# Interface swaps in a nanobody designed against YtkD

The target was YtkD, a putative 8-oxo-dGTP diphosphatase from Bacteroidota.

Target sequence: MVTVELIPEGIRPLNISYVVIAARYKGGWLFVKHRRRGGWEMPAGHPGPGENTVEAAVRELMEETGAVSFIMEPVAFYSVDTGTGKQYGRLFFADVELTGPHSDTDEVEEVRIYRRLPRKLSLREVMSFLYRVAKRHAM

Starting nanobody, numbered sequentially along the chain: QLQLVESGGGLVQAGGSLRLSCTASGSIKNVGWFRQGPGKEREFVAVILSFDGRTYYVDSVKGRFTISRDNAKNTLYLQMNSLKSEDTAVYYCAASRGRYTMEYYWGKGTRVTVSS

Backbone model:
């Protein structure tokens, strides 16, 4: 069983393993299809060495979707518990104005705009939870 | 208000080179070049991220174009080599004031025409 929860405001986890970006574009949301996972997911990745979570979110959004003009806002920290350990992430919202070709062609097969949550979703429990949080934030 | 002024555009034969410059009236963070060809939408060309200096290019210009900056002069450059007719466009300088935003101020553009 996978449990996803928001971390209360004012609490900042020490070790953030993931950043996830809910990216709005042309009346929908950018989703990526990774070559190996088979389903759709919001742009996401790991912070690199020496990289803070905002820097990681900017980089991952650009590399995975080709976004080149946008604003970026933090939304919330969250936890994912798989029963064997708890991992922490940070959700961002991005309002994208312009895109170009994505640069992560080795791992990202396709970028698509969805007006609603895709039916074939990777990491369903995590992605569906975070999508709903981001939609509420964007309203 | 931040002002960006491009220069260096002109007419050049295919295979030739041009160097574009853009000077900013104040502090700039993320910087880039975009272009708009005849009958086309504005297209990303290149960007330098301020927080790590990483560069990104559209595939059609990789190996031919080089973006650079001189922070002491508040100036960015685009060196364009091996020019092709498809590079014909108005080139726009772009810059953000924040490290973590890709929200751009824009220059008014400089025209590049590549003749065969």
């Amino acid at each position: 069983m996978v449990t996803v929860e928001l971390i209360p405001e004012g609490i900042r986890p020490l070790n953030i393993s993931y950043v996830v970006i809910a990216a709005r574009y042309k009346g929908g949301w950018l989703f990526v299809k990774h070559r190996r996972r088979g389903g759709w997911e919001m742009p996401a990745g790991h912070p690199g060495p020496g990289e803070n979570t905002v820097e990681a979110a900017v980089r991952e959004l650009m590399e995975e979707t080709g976004a080149v003009s946008f604003i970026m806002e933090p939304v919330a920290f969250y936890s994912v518990d798989t029963g064997t350990g708890k991992q922490y992430g940070r959700l961002f919202f991005a309002d994208v104005e312009l895109t170009g070709p994505h640069s992560d062609t080795d791992e990202v097969e396709e970028v698509r705009i969805y007006r609603r949550l895709p039916r074939k979703l990777s990491l369903r429990e995590v992605m569906s939870f975070l999508y709903r949080v981001a939609k509420r934030h964007a309203m | 208000q931040l002002q960006l002024v491009e220069s260096g555009g002109g007419l050049v034969q295919a295979g030739g080179s041009l160097r574009l410059s853009c000077t900013a009236s104040g502090s700039i963070k993320n910087v880039g070049w975009f272009r708009q060809g005849p009958g086309k939408e504005r297209e990303f060309v290149a960007v330098i991220l301020s927080f790590d200096g990483r560069t990104y290019y559209v595939d059609s210009v990789k190996g031919r174009f080089t973006i650079s900056r001189d922070n002491a002069k508040n100036t960015l450059y685009l060196q364009m080599n091996s020019l092709k007719s498809e590079d014909t466009a108005v080139y726009y300088c772009a810059a953000s004031r924040g490290r973590y935003t890709m929200e751009y101020y824009w220059g008014k553009g400089t025209r590049v025409t590549v003749s065969s």

All structures and binding outcomes here are computed predictions, not experimental measurements.

## Round 1: phenylalanine 51 to arginine, methionine 102 to glutamine

With phenylalanine 51 swapped to arginine and methionine 102 to glutamine, the nanobody was predicted to bind far less readily. Phe51 had rested against the target's Glu55 and Val58. Met102 had touched target Met62, Ser69 and Phe70, with backbone hydrogen bonds to the last two.

The variant could not be placed reliably on the target. Putting polar groups into two largely nonpolar contacts probably hurt, though the swaps could not be judged separately. The starting sequence remained the working design.

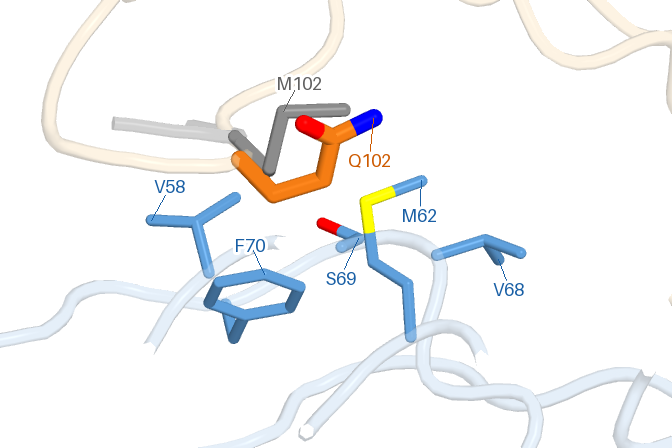
Methionine 102 (old side chain, gray) to glutamine (new, orange), with target Val58, Met62, Val68, Ser69 and Phe70 in blue. Throughout, dashed lines are the polar contacts of just the one model drawn; the discussion ignores those that don't recur across predictions.

## Round 2: tyrosine 56 to asparagine

Against the working design, tyrosine 56 to asparagine was predicted to leave a much poorer binder. Tyr56 had lain against target Met62 and Glu63 and hydrogen bonded to the glutamate. Asparagine can also hydrogen bond, but probably lacked the reach and surface to replace the ring. No convincing complex emerged, and the swap was dropped.

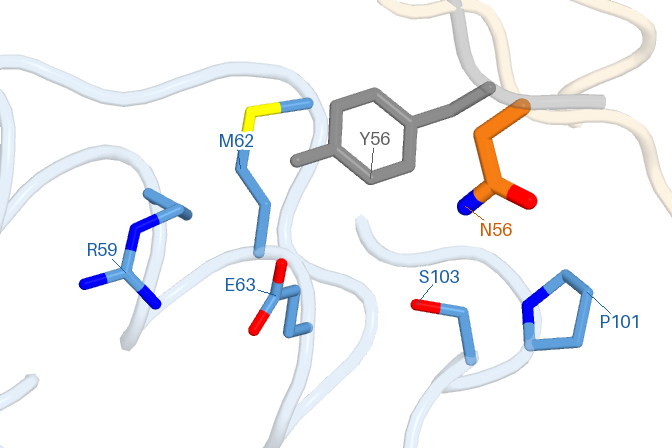
Tyrosine 56 to asparagine, near target Arg59, Met62 and Glu63.

## Round 3: phenylalanine 51 to threonine, threonine 101 to tyrosine

Phenylalanine 51 to threonine with threonine 101 to tyrosine greatly weakened the modelled association, and neither was kept. The first removed the ring from target Glu55 and Val58, while the second added bulk where Thr101 had only grazed target Phe70 and Ile71. With no dependable structure, lost packing and new crowding both remained plausible causes.

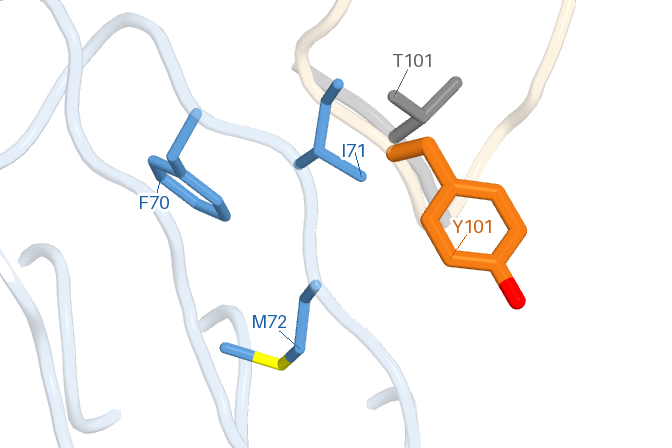
Threonine 101 to tyrosine, beside target Phe70, Ile71 and Met72.

## Round 4: phenylalanine 51 to tyrosine

Phenylalanine 51 to tyrosine likely made a far looser binder than the working design, and was rejected. One added hydroxyl was enough to leave the binding mode unresolved. The ring's site against target Glu55 and Val58 may have had no room for it, or no way to compensate for stripping away its water.

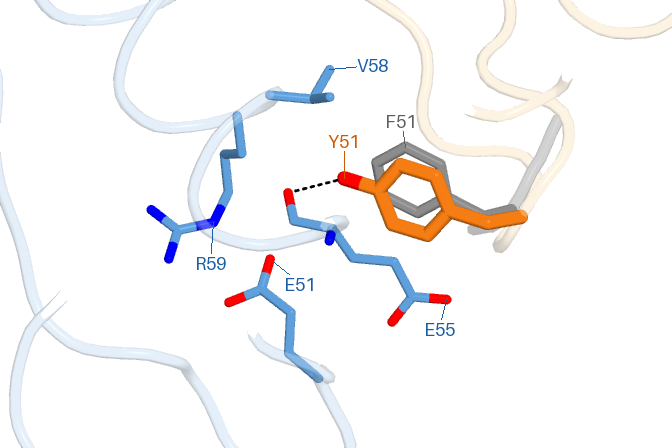
Phenylalanine 51 to tyrosine, with target Glu51, Glu55, Val58 and Arg59.

## Round 5: tyrosine 104 to leucine

After tyrosine 104 was swapped to leucine, the nanobody was expected to bind much less readily. Tyr104 had hydrogen bonded to the backbone of target Val68 and leaned on neighbouring Ser69. Leucine's side chain cannot make that bond, which may explain why no credible complex formed. Tyrosine stayed.

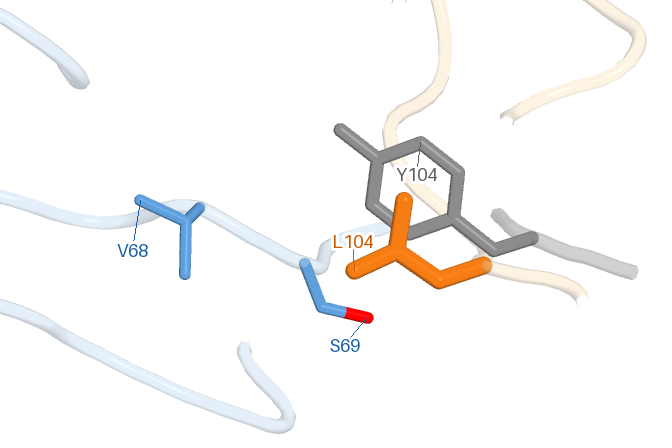
Tyrosine 104 to leucine, beside target Val68 and Ser69.

## Round 6: valine 47 to isoleucine, tyrosine 104 to aspartate

Valine 47 to isoleucine plus tyrosine 104 to aspartate gave a far poorer predicted binder, and both were discarded. Val47 had only brushed target Met62. The variant had no trustworthy placement, but round 5 made the loss of Tyr104's contacts with target Val68 and Ser69 the likelier cause. Isoleucine was never tested alone.

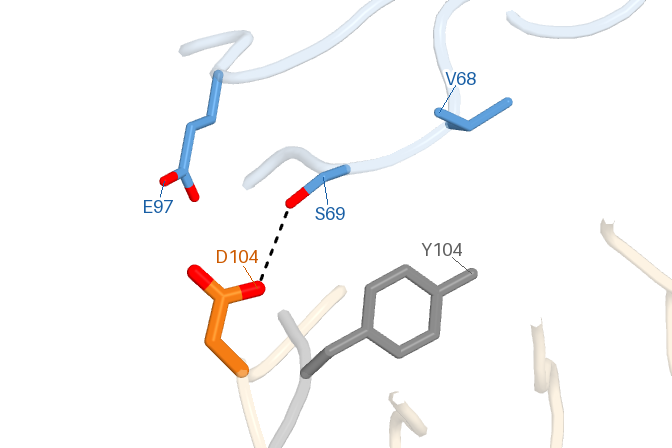
Tyrosine 104 to aspartate, with target Val68, Ser69 and Glu97.

## Round 7: aspartate 52 to serine

Relative to the working design, aspartate 52 to serine strengthened the predicted association. Asp52 had sat close to the target's Glu51, putting two negative charges together. Serine made no lasting target contact, so the gain probably came from relieving that repulsion. Ser52 joined the working design.

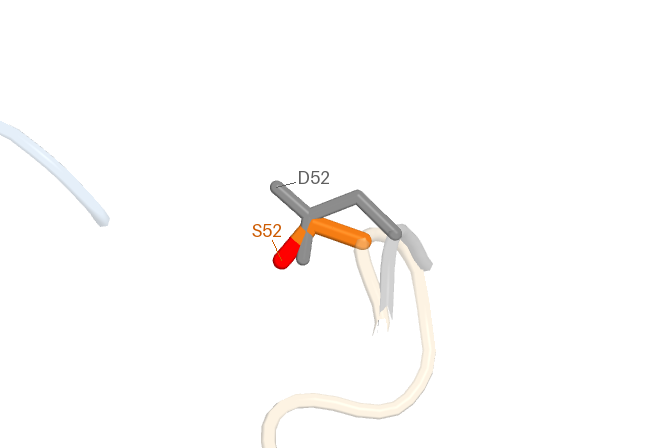
Aspartate 52 to serine, with no target residue near enough to draw.

## Round 8: arginine 54 to threonine

Arginine 54 to threonine was predicted to make a looser binder than the new working design. Arg54 also sat near a like charge, target Arg59, but it packed against that residue and formed a salt bridge with target Glu63. Threonine kept none of this. Those contacts apparently outweighed the repulsion, and arginine stayed.

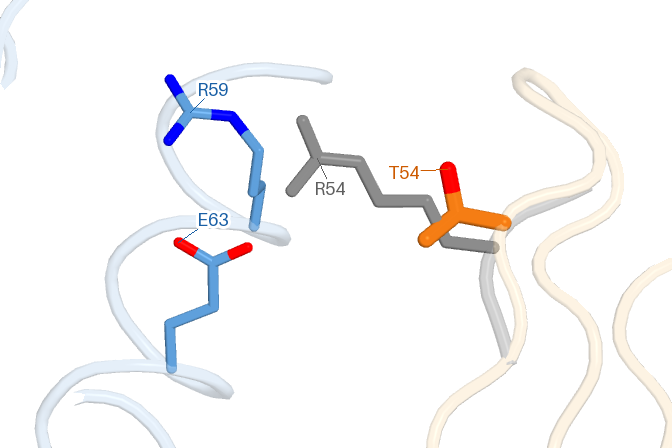
Arginine 54 to threonine, with target Arg59 and Glu63.

## Round 9: serine 52 to aspartate, arginine 99 to alanine

Carrying serine 52 to aspartate and arginine 99 to alanine, the nanobody was computed to bind less readily. Asp52 again approached target Glu51, and Ala99 lost the arginine's salt bridge to target Glu55. The restored repulsion might have explained the decline by itself, so the bridge's worth remained uncertain. Neither swap was kept.

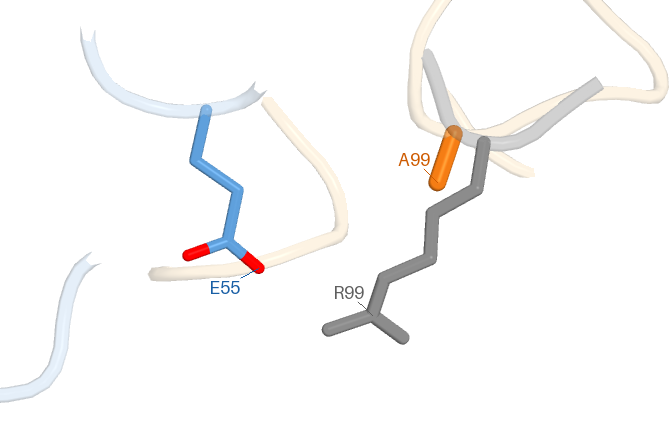
Arginine 99 to alanine, beside target Glu55.

## Round 10: glycine 98 to tyrosine, glutamate 103 to arginine

Against the working design, glycine 98 to tyrosine with glutamate 103 to arginine was predicted to leave a poorer binder. Position 98 had no persistent target contact either way. Arg103 still touched target Ile71, but lacked Glu103's backbone-to-backbone hydrogen bond with target Phe70. Either swap could have shifted the loop, and both were dropped.

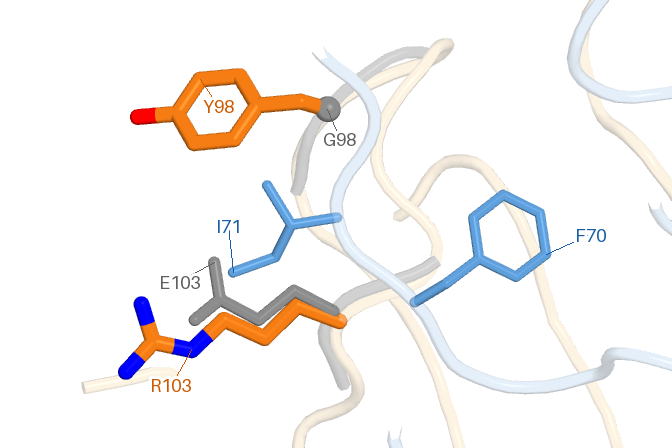
Glutamate 103 to arginine and glycine 98 to tyrosine, with target Phe70 and Ile71.

## Round 11: lysine 29 to tyrosine, phenylalanine 51 to leucine

Lysine 29 to tyrosine with phenylalanine 51 to leucine sharply weakened the computed association, so the working design stood. No reliable complex was found. Lys29 had not steadily engaged the target, which pointed suspicion at position 51. Leucine is hydrophobic, but may not have covered target Glu55 and Val58 as a flat ring did.

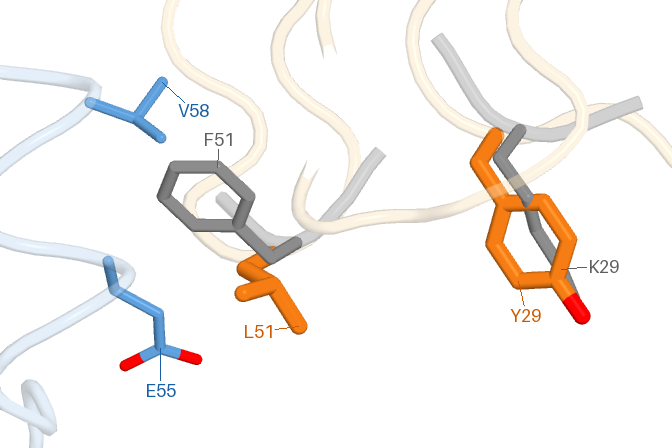
Phenylalanine 51 to leucine and lysine 29 to tyrosine, with target Glu55 and Val58.

## Round 12: phenylalanine 51 to histidine, arginine 54 to alanine

Phenylalanine 51 to histidine plus arginine 54 to alanine was expected to make a far looser binder, and was set aside. Histidine offered target Glu55 and Val58 a smaller, more polar ring, while alanine could not form the salt bridge to target Glu63. Both may have contributed, but the modelled arrangement was too uncertain to tell.

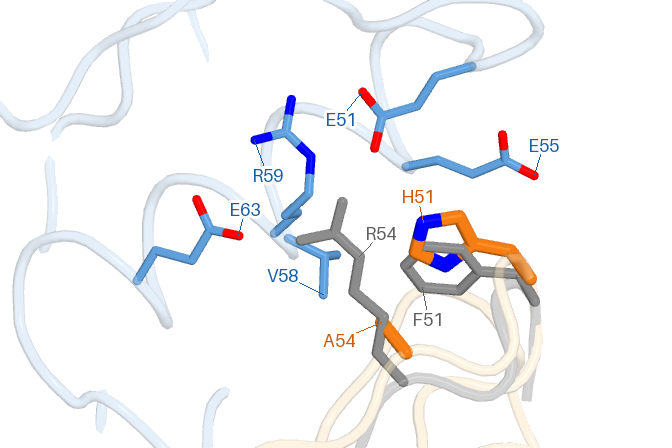
Phenylalanine 51 to histidine and arginine 54 to alanine, near target Glu55, Val58, Arg59 and Glu63.

## Round 13: glycine 98 to glutamate, methionine 102 to leucine

With glycine 98 swapped to glutamate and methionine 102 to leucine, the nanobody was predicted to bind more readily. Leu102 kept the packing against target Met62 and Phe70 and the backbone hydrogen bonds to Ser69 and Phe70, but now nestled against Val68 instead of Ser69. The binder's Thr101 also settled onto target Ile71.

Branched leucine plausibly fitted this hydrophobic patch better. Glu98 found no steady partner on the target, although it could have influenced the loop's shape, so the credit belonged to the pair. Both entered the working design.

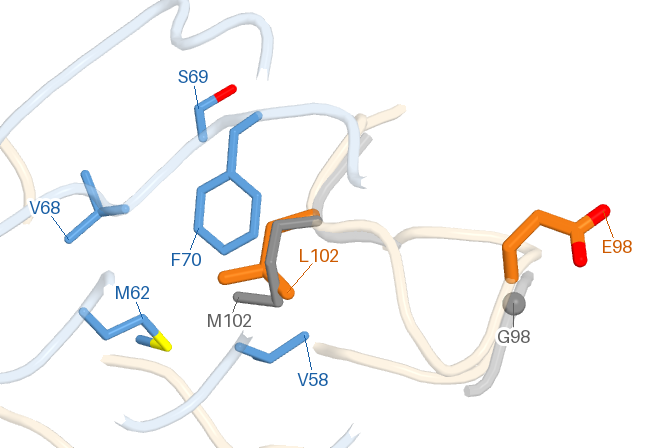
Methionine 102 to leucine and glycine 98 to glutamate, with target Val58, Met62, Val68, Ser69 and Phe70.

## Round 14: glutamate 103 to proline

Glutamate 103 to proline left a much poorer predicted binder and was rejected. By this stage Glu103 simply rested on target Ile71, without its earlier backbone hydrogen bond. Proline restricts the backbone and may have pulled the binder's neighbouring Leu102 and Tyr104 out of line, though there was no dependable structure to confirm it.

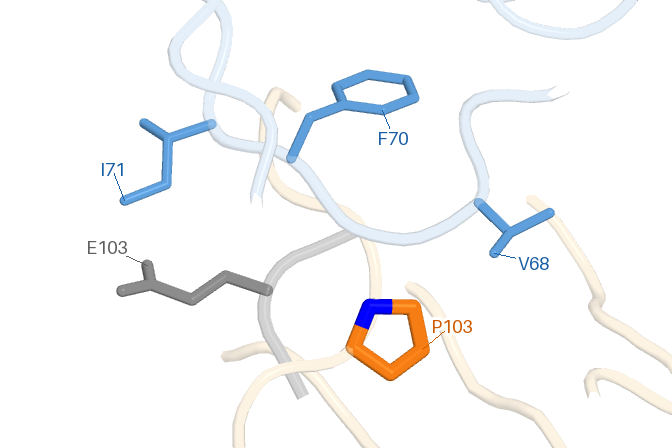
Glutamate 103 to proline, with target Val68, Phe70 and Ile71.

## Round 15: leucine 49 to tyrosine

Relative to the working design, leucine 49 to tyrosine greatly weakened the modelled association. Leu49 had contacted target Met62, as had the binder's Tyr56 and Leu102. A larger ring with a polar tip probably crowded that cluster. No clear binding mode emerged, and leucine stayed.

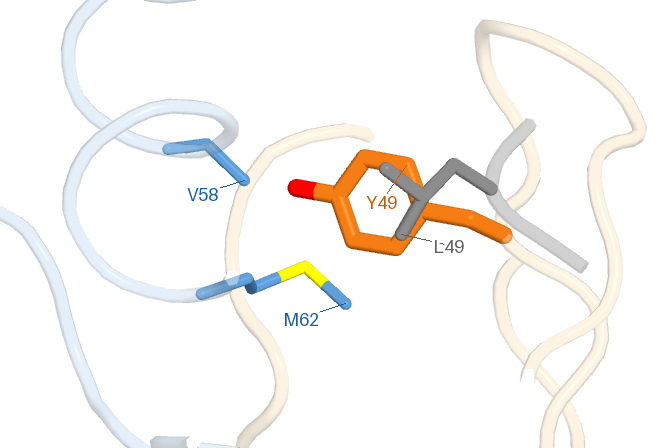
Leucine 49 to tyrosine, beside target Val58 and Met62.

## Round 16: threonine 101 to asparagine

Threonine 101 to asparagine was predicted to make a tighter binder than the working design. Asn101 preserved the contact with target Ile71 and added a hydrogen bond to the backbone of target Met72. Its amide reaches farther than threonine's hydroxyl, which probably allowed the new bond. The swap was kept.

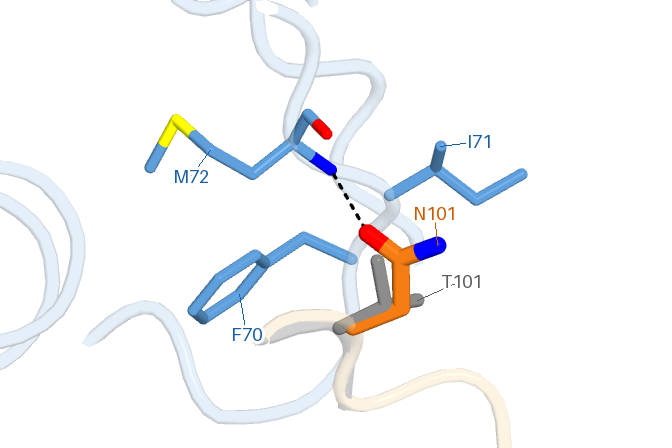
Threonine 101 to asparagine, with target Phe70, Ile71 and Met72.

## The resulting design

The best design combined aspartate 52 to serine, glycine 98 to glutamate, threonine 101 to asparagine and methionine 102 to leucine. It was predicted to bind far better than the start, with a confidently modelled interface.

Final sequence: QLQLVESGGGLVQAGGSLRLSCTASGSIKNVGWFRQGPGKEREFVAVILSFSGRTYYVDSVKGRFTISRDNAKNTLYLQMNSLKSEDTAVYYCAASRERYNLEYYWGKGTRVTVSS

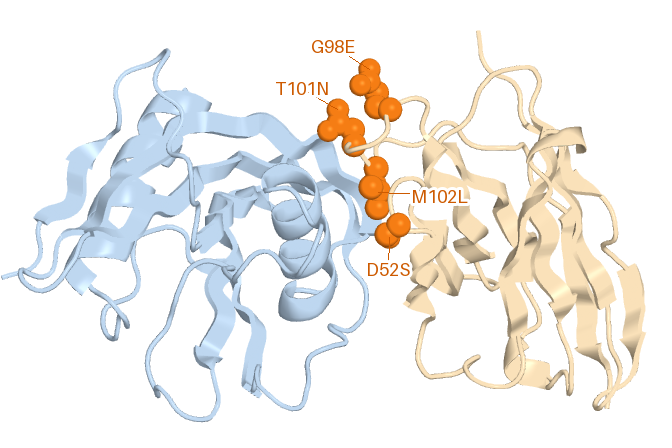
The final complex, with the target pale blue, the nanobody pale orange and the changed side chains as orange spheres.

## What this target wants from a binder

Along the target helix carrying Glu55, Val58, Met62 and Glu63, the predictions favored keeping the binder's aliphatic Leu49, aromatic Phe51, salt-bridging Arg54 and hydrogen-bonding Tyr56. Every variant lacking Phe51 fared far worse, although only tyrosine was tested alone. At position 52, near target Glu51, neutral serine beat aspartate.

Along the target strand from Val68 to Met72, they favored packing combined with hydrogen bonds to the target's backbone: asparagine at binder position 101, leucine at 102 (introduced alongside Glu98) and tyrosine at 104. The binder's Phe34, Phe44, Val58, Tyr100 and Trp106 also made contacts but were never varied, while Arg99's salt bridge was absent from the final interface.

The predictions argued against an acid at 52, a bulky ring at 49, proline at 103, and shorter side chains at 54, 56 or 104.